The target is a DUF7426 family protein from Actinomyces, or possibly one domain of it, and the binder is a nanobody.

Target sequence: MLDLTKYAPYEPLTLKIGDWEITSPVPNTRTGLIIQKFLDRVGDEAAGTAQDEVEIDGWPETNEELSKMLLGEAEYERLAASDCPASYIFLATQAALIYWANGGNEAAVEMFIAHAYPTEGAAPKGR

Starting nanobody: QVQLVESGGGLVQAGGSLRLSCAASGNIDDNSLMGWYRQTPGSQRELVATIGVEGNKFAGNTNYVDSVKGRFTISGDNAKNTVYLQMSSLKPEDTAVYYCNLINLGTMEKPLRFYWGQGTQVTVSS

Modelled complex:
Amino acid sequence: MLDLTKYAPYEPLTLKIGDWEITSPVPNTRTGLIIQKFLDRVGDEAAGTAQDEVEIDGWPETNEELSKMLLGEAEYERLAASDCPASYIFLATQAALIYWANGGNEAAVEMFIAHAYPTEGAAPKGR
Amino acid sequence: QVQLVESGGGLVQAGGSLRLSCAASGNIDDNSLMGWYRQTPGSQRELVATIGVEGNKFAGNTNYVDSVKGRFTISGDNAKNTVYLQMSSLKPEDTAVYYCNLINLGTMEKPLRFYWGQGTQVTVSS
């Protein structure tokens, strides 16, 4: 048996949020294709009109479905059955999406998350 | 709905400069970022720079990928509802289709939303 594990191009994403460790698996083929459709969406329409939201075949319709897709169903169920704050599950889901959509890029996560969740001295961006 | 219209791409010699524009129309929610991605054939889009949107104004923090820091500047003009990418000291490696993007990270009740422009080609010759 030829074992190629050490040559695998990606590792699962592990996130620390407070006392919680949350993982996001390397996307399987279905998830990877959905993320690629997210990235390949370009406006072919004439300038001047765009949809309010981009419609992507297979894109999860709820944040719960998005969390299951990006964190994996077993990890989501573990967190949902625990005392893990729902806001932490949501933050991890956002981070995982940004990470995988940018080719496994930690710097991209920092750029988006730091803006959306300012730490000290900044007014909250969201409600 | 948000509409994004890009302009300013073209052919430029290495070491040259170019300014991309992205005119936005429609309502832009809080917790949004506008920015620029770039893509070469056969690769995923790469994030280049972002600017925060607060109350439909370009007043948030700016961020850059390391490969363009010190060479590219993202800015906004609230009167024109337009975001700019000023590119200087251009290299052949900066050759790509550049896309304007707006992304709202959503809330616990609403999924992520995003909008893309049509893209503009930037070609940097040796």

The site spans target helices bearing F90, Q94, L97, I98, F112 and H115, and loops bearing D57, W59 and E61. Numbering runs sequentially along each chain, without an antibody scheme. All structures and changes in binding here are computed, not measured.

Every replacement is in the nanobody, and each variant is compared with the baseline, the best design so far. The first baseline is the starting nanobody, which has no reliable placement on the target.

## Variant 1

Are L33->I in CDR1 and G106->H in CDR3 bad news for binding? Yes, predicted binding suffers. Neither this variant nor the baseline docks convincingly, so contacts cannot explain why.

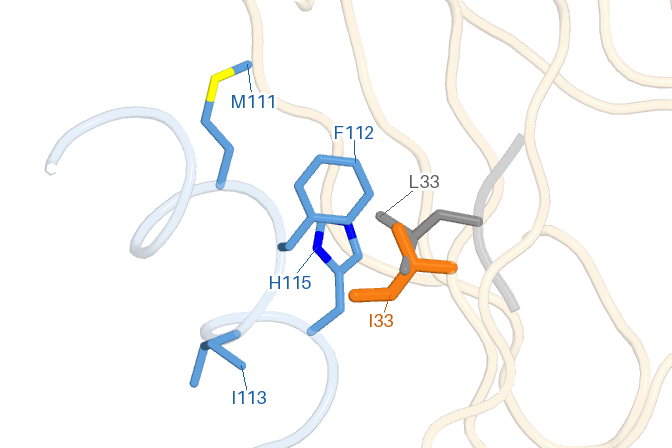
L33->I near target F112 and H115, with the old side chain gray, the new one orange and target residues blue. Throughout, dashed lines are the polar contacts of just the one model drawn; a bond that most other predictions lack is treated as absent in the text.

## Variant 2

Do I103->V and L112->M, both in CDR3, do anything to binding? Yes, they are predicted to strengthen it, and both enter the baseline. A credible pose appears, with V103 against target F112 and M112 against target Q94, L97 and I98. Flexible methionine may suit this largely greasy patch, though either replacement could be responsible.

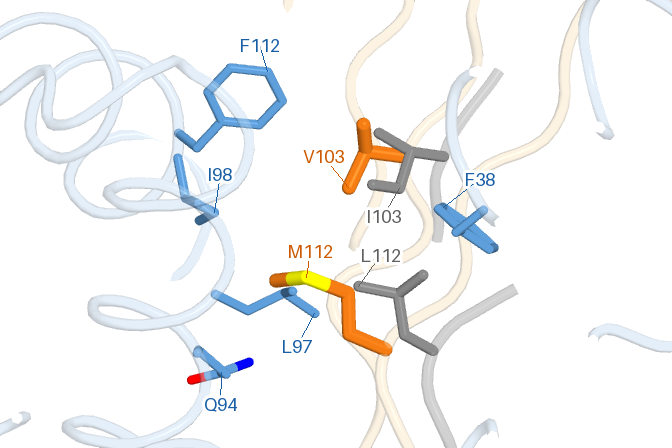
L112->M and I103->V with target Q94, L97, I98 and F112.

## Variant 3

Do S32->N in CDR1 and Y115->F in CDR3 compromise binding? No, the prediction roughly matches the baseline, which stays. Position 32 loses its backbone hydrogen bond to target H115, while position 115 trades a graze of target V42 for packing against target E53. Losses and gains may cancel.

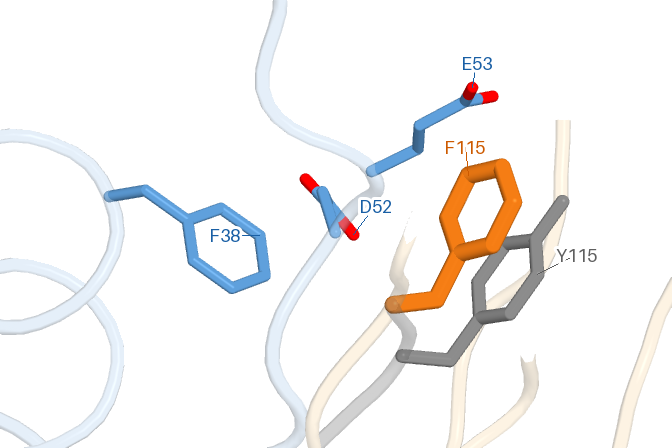
Y115->F near target F38, D52 and E53.

## Variant 4

Do E54->R in CDR2 and L105->F in CDR3 make a stronger binder or a weaker one? A far stronger one, by prediction, and both are carried forward.

Where E54 only brushed target H115, R54 hydrogen-bonds to its side chain and backbone. F105 keeps leucine's backbone bond to target Q94 and its packing against target F112 and A116, and adds H115. The pose shifts, and binder N31 gains hydrogen bonds to target H115 and A116. Arginine's reach and phenylalanine's broad ring plausibly help enclose the histidine, but their shares cannot be separated.

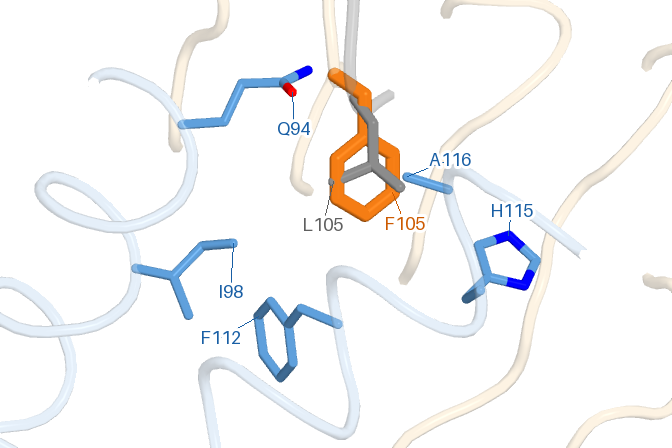
L105->F with target Q94, F112, H115 and A116.

## Variant 5

Is binding preserved, improved or reduced following S32->T and, in CDR2, G52->Y? Sharply reduced in the prediction, with no dependable pose left. Baseline S32 bonds to target H115 through its backbone and G52 lies close by, so added bulk may crowd this corner.

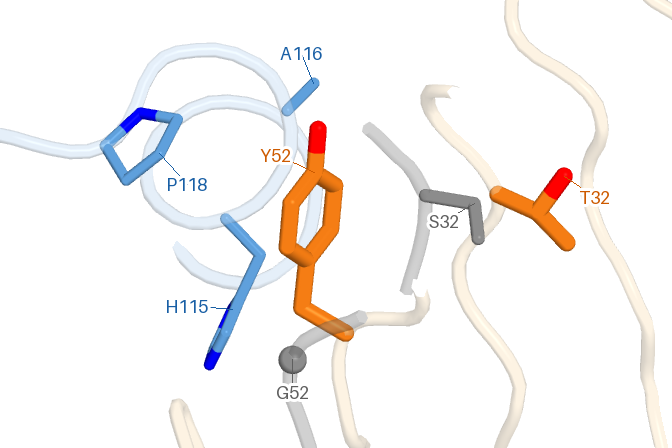
G52->Y and S32->T near target H115, A116 and P118.

## Variant 6

Do S32->D and L33->W weaken binding? Yes, predicted binding falls steeply. W33 lies against target F112 and H115 as leucine did, but D32 loses the backbone bond to H115. The pose moves and binder N31 loses its hydrogen bonds, suggesting that CDR1 accommodates the new charge or bulk poorly.

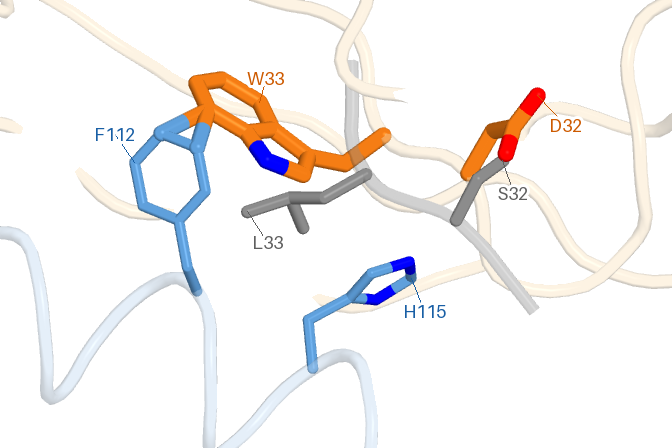
L33->W and S32->D with target F112 and H115.

## Variant 7

Are L33->A and M112->L bad news? Yes, binding is expected to suffer. Both keep their packing partners, but position 112 loses its backbone bond to target W59. In the shifted pose, binder N31 and S32 also lose their bonds to target H115. Shorter side chains may brace the loops less well.

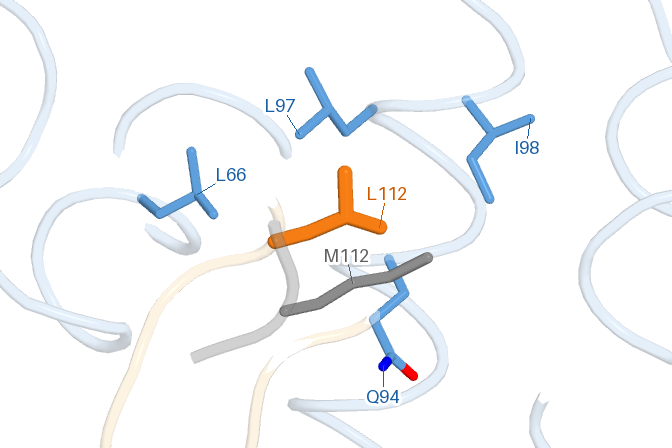
M112->L with target L66, Q94, L97 and I98.

## Variant 8

Do N31->E in CDR1 and R113->L in CDR3 affect binding at all? Yes, they weaken it greatly in the model. E31 merely skims target H115 and A116, where asparagine made hydrogen bonds. L113 gives up arginine's salt bridge to target D57 and its packing on target W59. Neither new side chain can donate a hydrogen bond as the old ones could, which may matter.

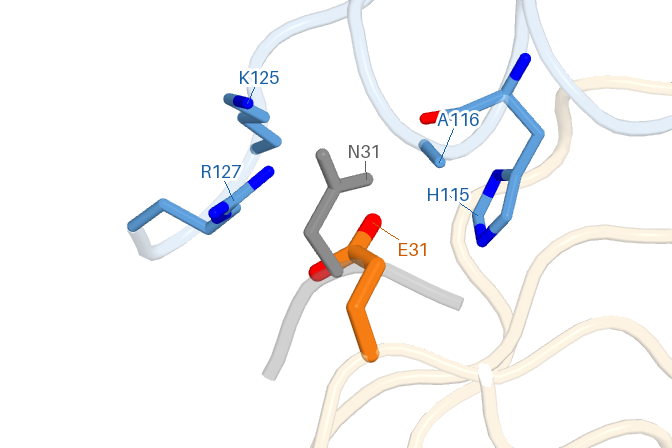
N31->E near target H115, A116, K125 and R127.

## Variant 9

Do E109->G and R113->H, both in CDR3, compromise binding? Yes, severely, as predicted. Position 109 only grazes target N63 before and after, whereas H113 loses target D57 and W59 as the pose shifts. Histidine, shorter and mostly uncharged, is the likelier cause, although glycine could also loosen the loop.

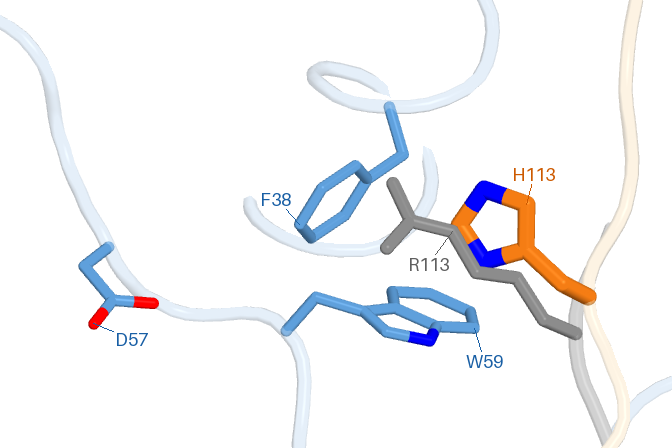
R113->H with target F38, D57 and W59.

## Variant 10

With P111->R and F114->R in CDR3, is the binder stronger or weaker? Much weaker by computation, and it no longer docks reliably. Baseline P111 nestles against target E61, T62, N63 and L66, and F114 against target L97, I98, A101 and F112. Long, charged arginines probably fit these close, partly greasy surfaces badly.

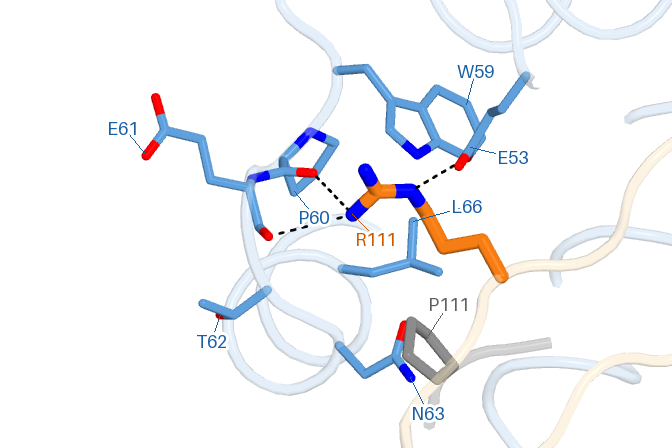
P111->R near target W59, E61, T62, N63 and L66.

## Variant 11

Do P111->K and R113->S preserve, improve or reduce binding? They reduce predicted binding heavily. K111 only skirts the target loop that proline fitted against, and S113 leaves target D57 and W59 for E53. Losing both proline's rigidity and the salt bridge may unseat CDR3.

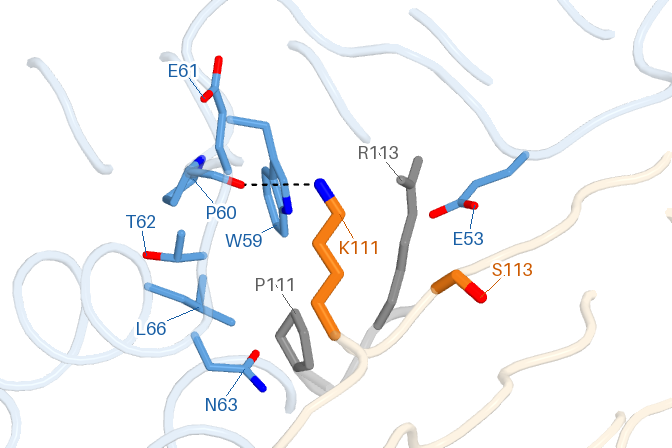
P111->K and R113->S near target E53, W59, E61 and N63.

## Variant 12

Do T50->L in CDR2 and G106->T weaken binding? Yes, by a wide predicted margin. L50 adds target M111 to threonine's contact with F112, while position 106 loses its light touch on target F90. The pose shifts and binder F105 loses target Q94 and H115, so the extra bulk may displace more useful contacts.

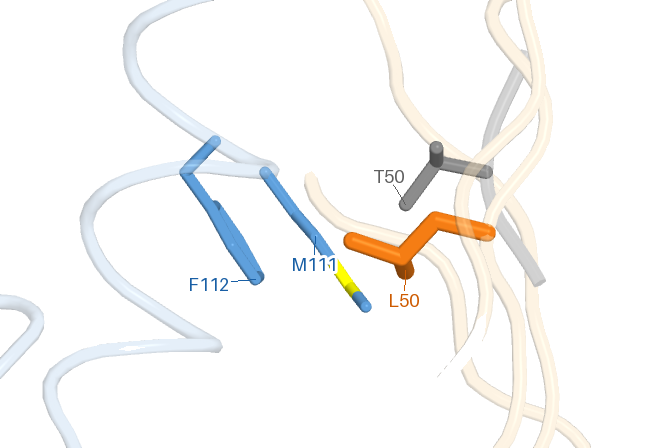
T50->L with target M111 and F112.

## Variant 13

Are S32->D and F105->L bad news for binding? Yes, modelled binding suffers badly. Both keep their backbone bonds, but L105 no longer reaches target H115, and binder N31 loses its hydrogen bonds. This fits a role for the aromatic ring, although D32, also present in variant 6, could be responsible.

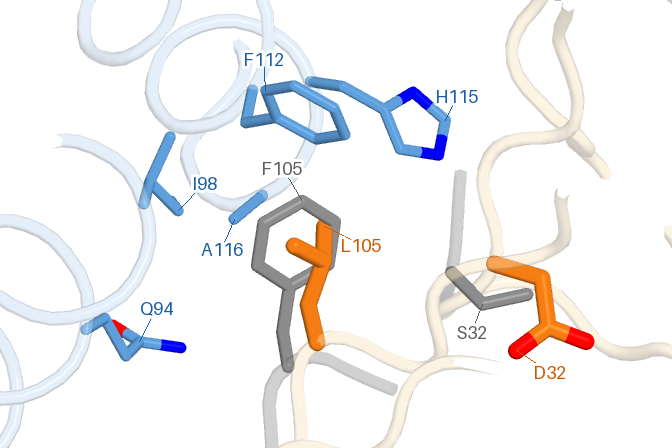
F105->L and S32->D with target Q94, F112, H115 and A116.

## Variant 14

Do T50->S and F114->W do anything to binding? Yes, the prediction is far weaker. S50 loses threonine's contact with target F112. W114 reaches target F38 and L39 but leaves L97, and the pose moves. Serine may be too small, tryptophan too large, or both.

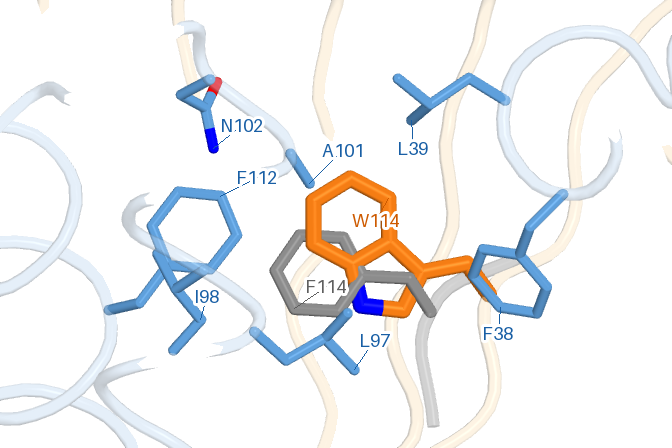
F114->W with target F38, L39, L97, I98, A101 and F112.

## Variant 15

Do S32->A and, in CDR3, K110->R compromise binding? No, predicted binding about matches the baseline, which is kept. A32 retains the backbone bond to target H115, so serine's hydroxyl looks dispensable. R110, like lysine, only brushes target N63 and F90.

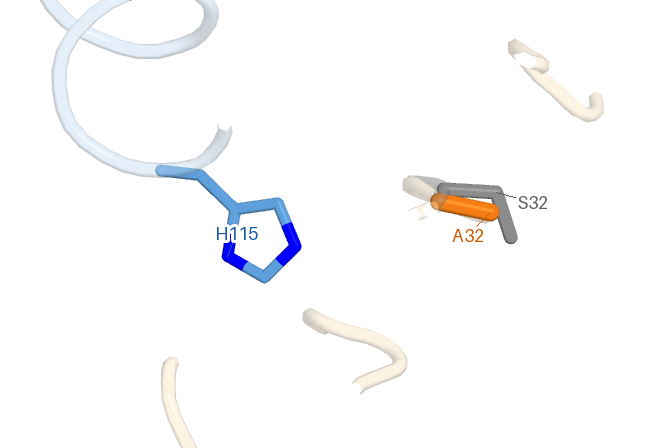
S32->A beside target H115.

## Variant 16

Is the variant with G52->E and G106->S a stronger binder or a weaker one? A far weaker one in the model, with no trustworthy pose. The baseline glycines sit lightly against target H115 and F90 respectively, and may provide clearance or backbone shapes that other residues cannot.

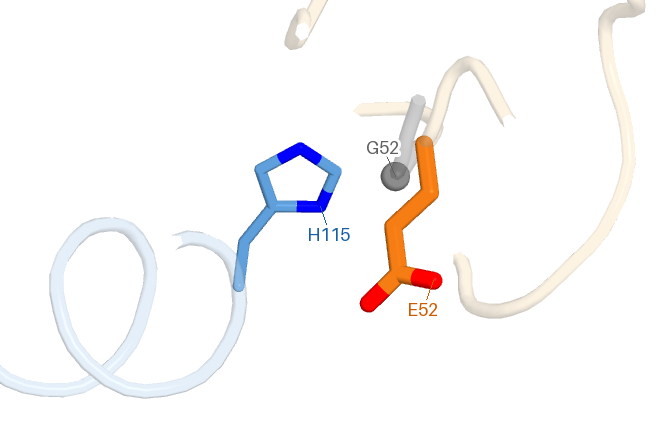
G52->E beside target H115.

## Variant 17

Is binding preserved, improved or reduced after G52->R and R113->H? Greatly reduced, by prediction, and the pose again becomes uncertain. Removing R113, the partner of target D57, confounds the result. Still, aromatic, acidic and basic residues at 52 all accompany a lost pose, suggesting a lack of room near target H115.

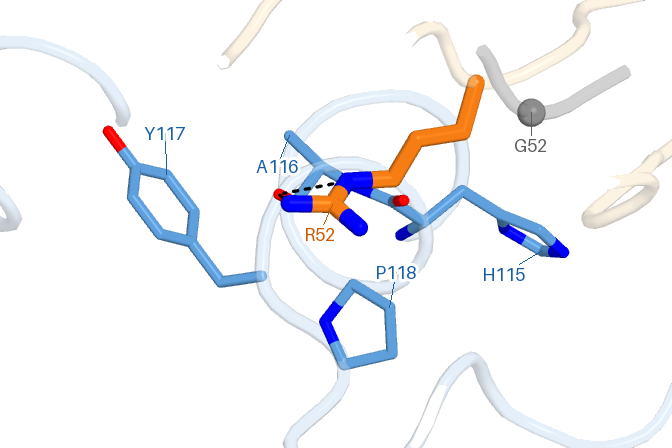
G52->R near target H115, A116, Y117 and P118.

## Variant 18

Do F105->P and R113->G weaken binding? Yes, computed binding drops sharply. P105 keeps target Q94 and F112 but loses H115 and A116, while G113 loses target D57 and W59. Both side chains are probably too small to bridge to those partners.

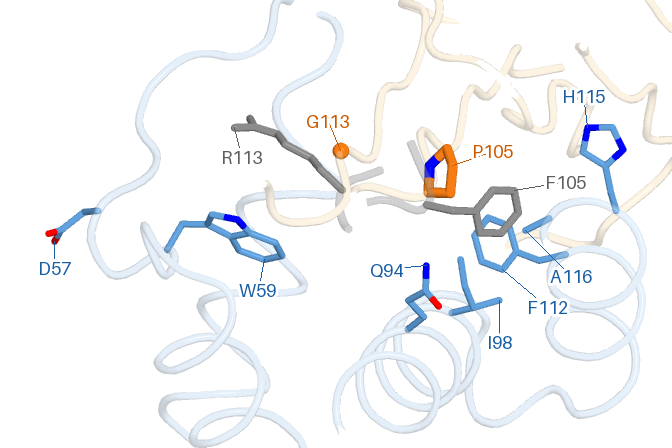
F105->P and R113->G with target D57, W59, F112 and H115.

## What the target wants

The best design is variant 4, carrying I103->V, L112->M, E54->R and L105->F. It has a confidently modelled interface and is predicted to bind far better than the start.

Final nanobody: QVQLVESGGGLVQAGGSLRLSCAASGNIDDNSLMGWYRQTPGSQRELVATIGVRGNKFAGNTNYVDSVKGRFTISGDNAKNTVYLQMSSLKPEDTAVYYCNLVNFGTMEKPMRFYWGQGTQVTVSS

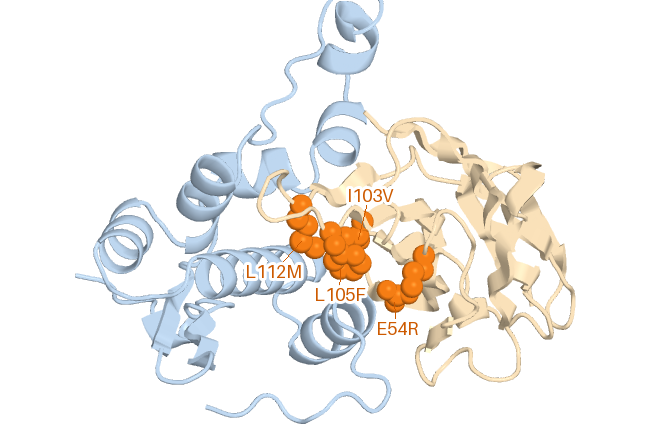
The final complex, with the target pale blue, the binder pale orange and side chains that differ from the start as orange spheres.

Replacements came in pairs, so preferences at single positions are inferences. Around target H115, the predictions favor hydrogen-bonding side chains at binder N31 and R54, an aromatic ring at F105, and a small residue such as serine or alanine at 32, though asparagine is tolerated.

On target F112 and the neighboring L97 and I98 patch, they favor well-fitted, largely nonpolar side chains: binder L33, T50, V103, M112 and F114. Along the target loop from D57 to T62, they favor a long, positive side chain at binder R113 and a compact proline at P111.

The predictions argue against replacing binder glycines 52 and 106, putting acids at 31 or 32, introducing charges at 111 or 114, resizing 33, 50 or 114, and giving up the salt bridge from R113 to target D57.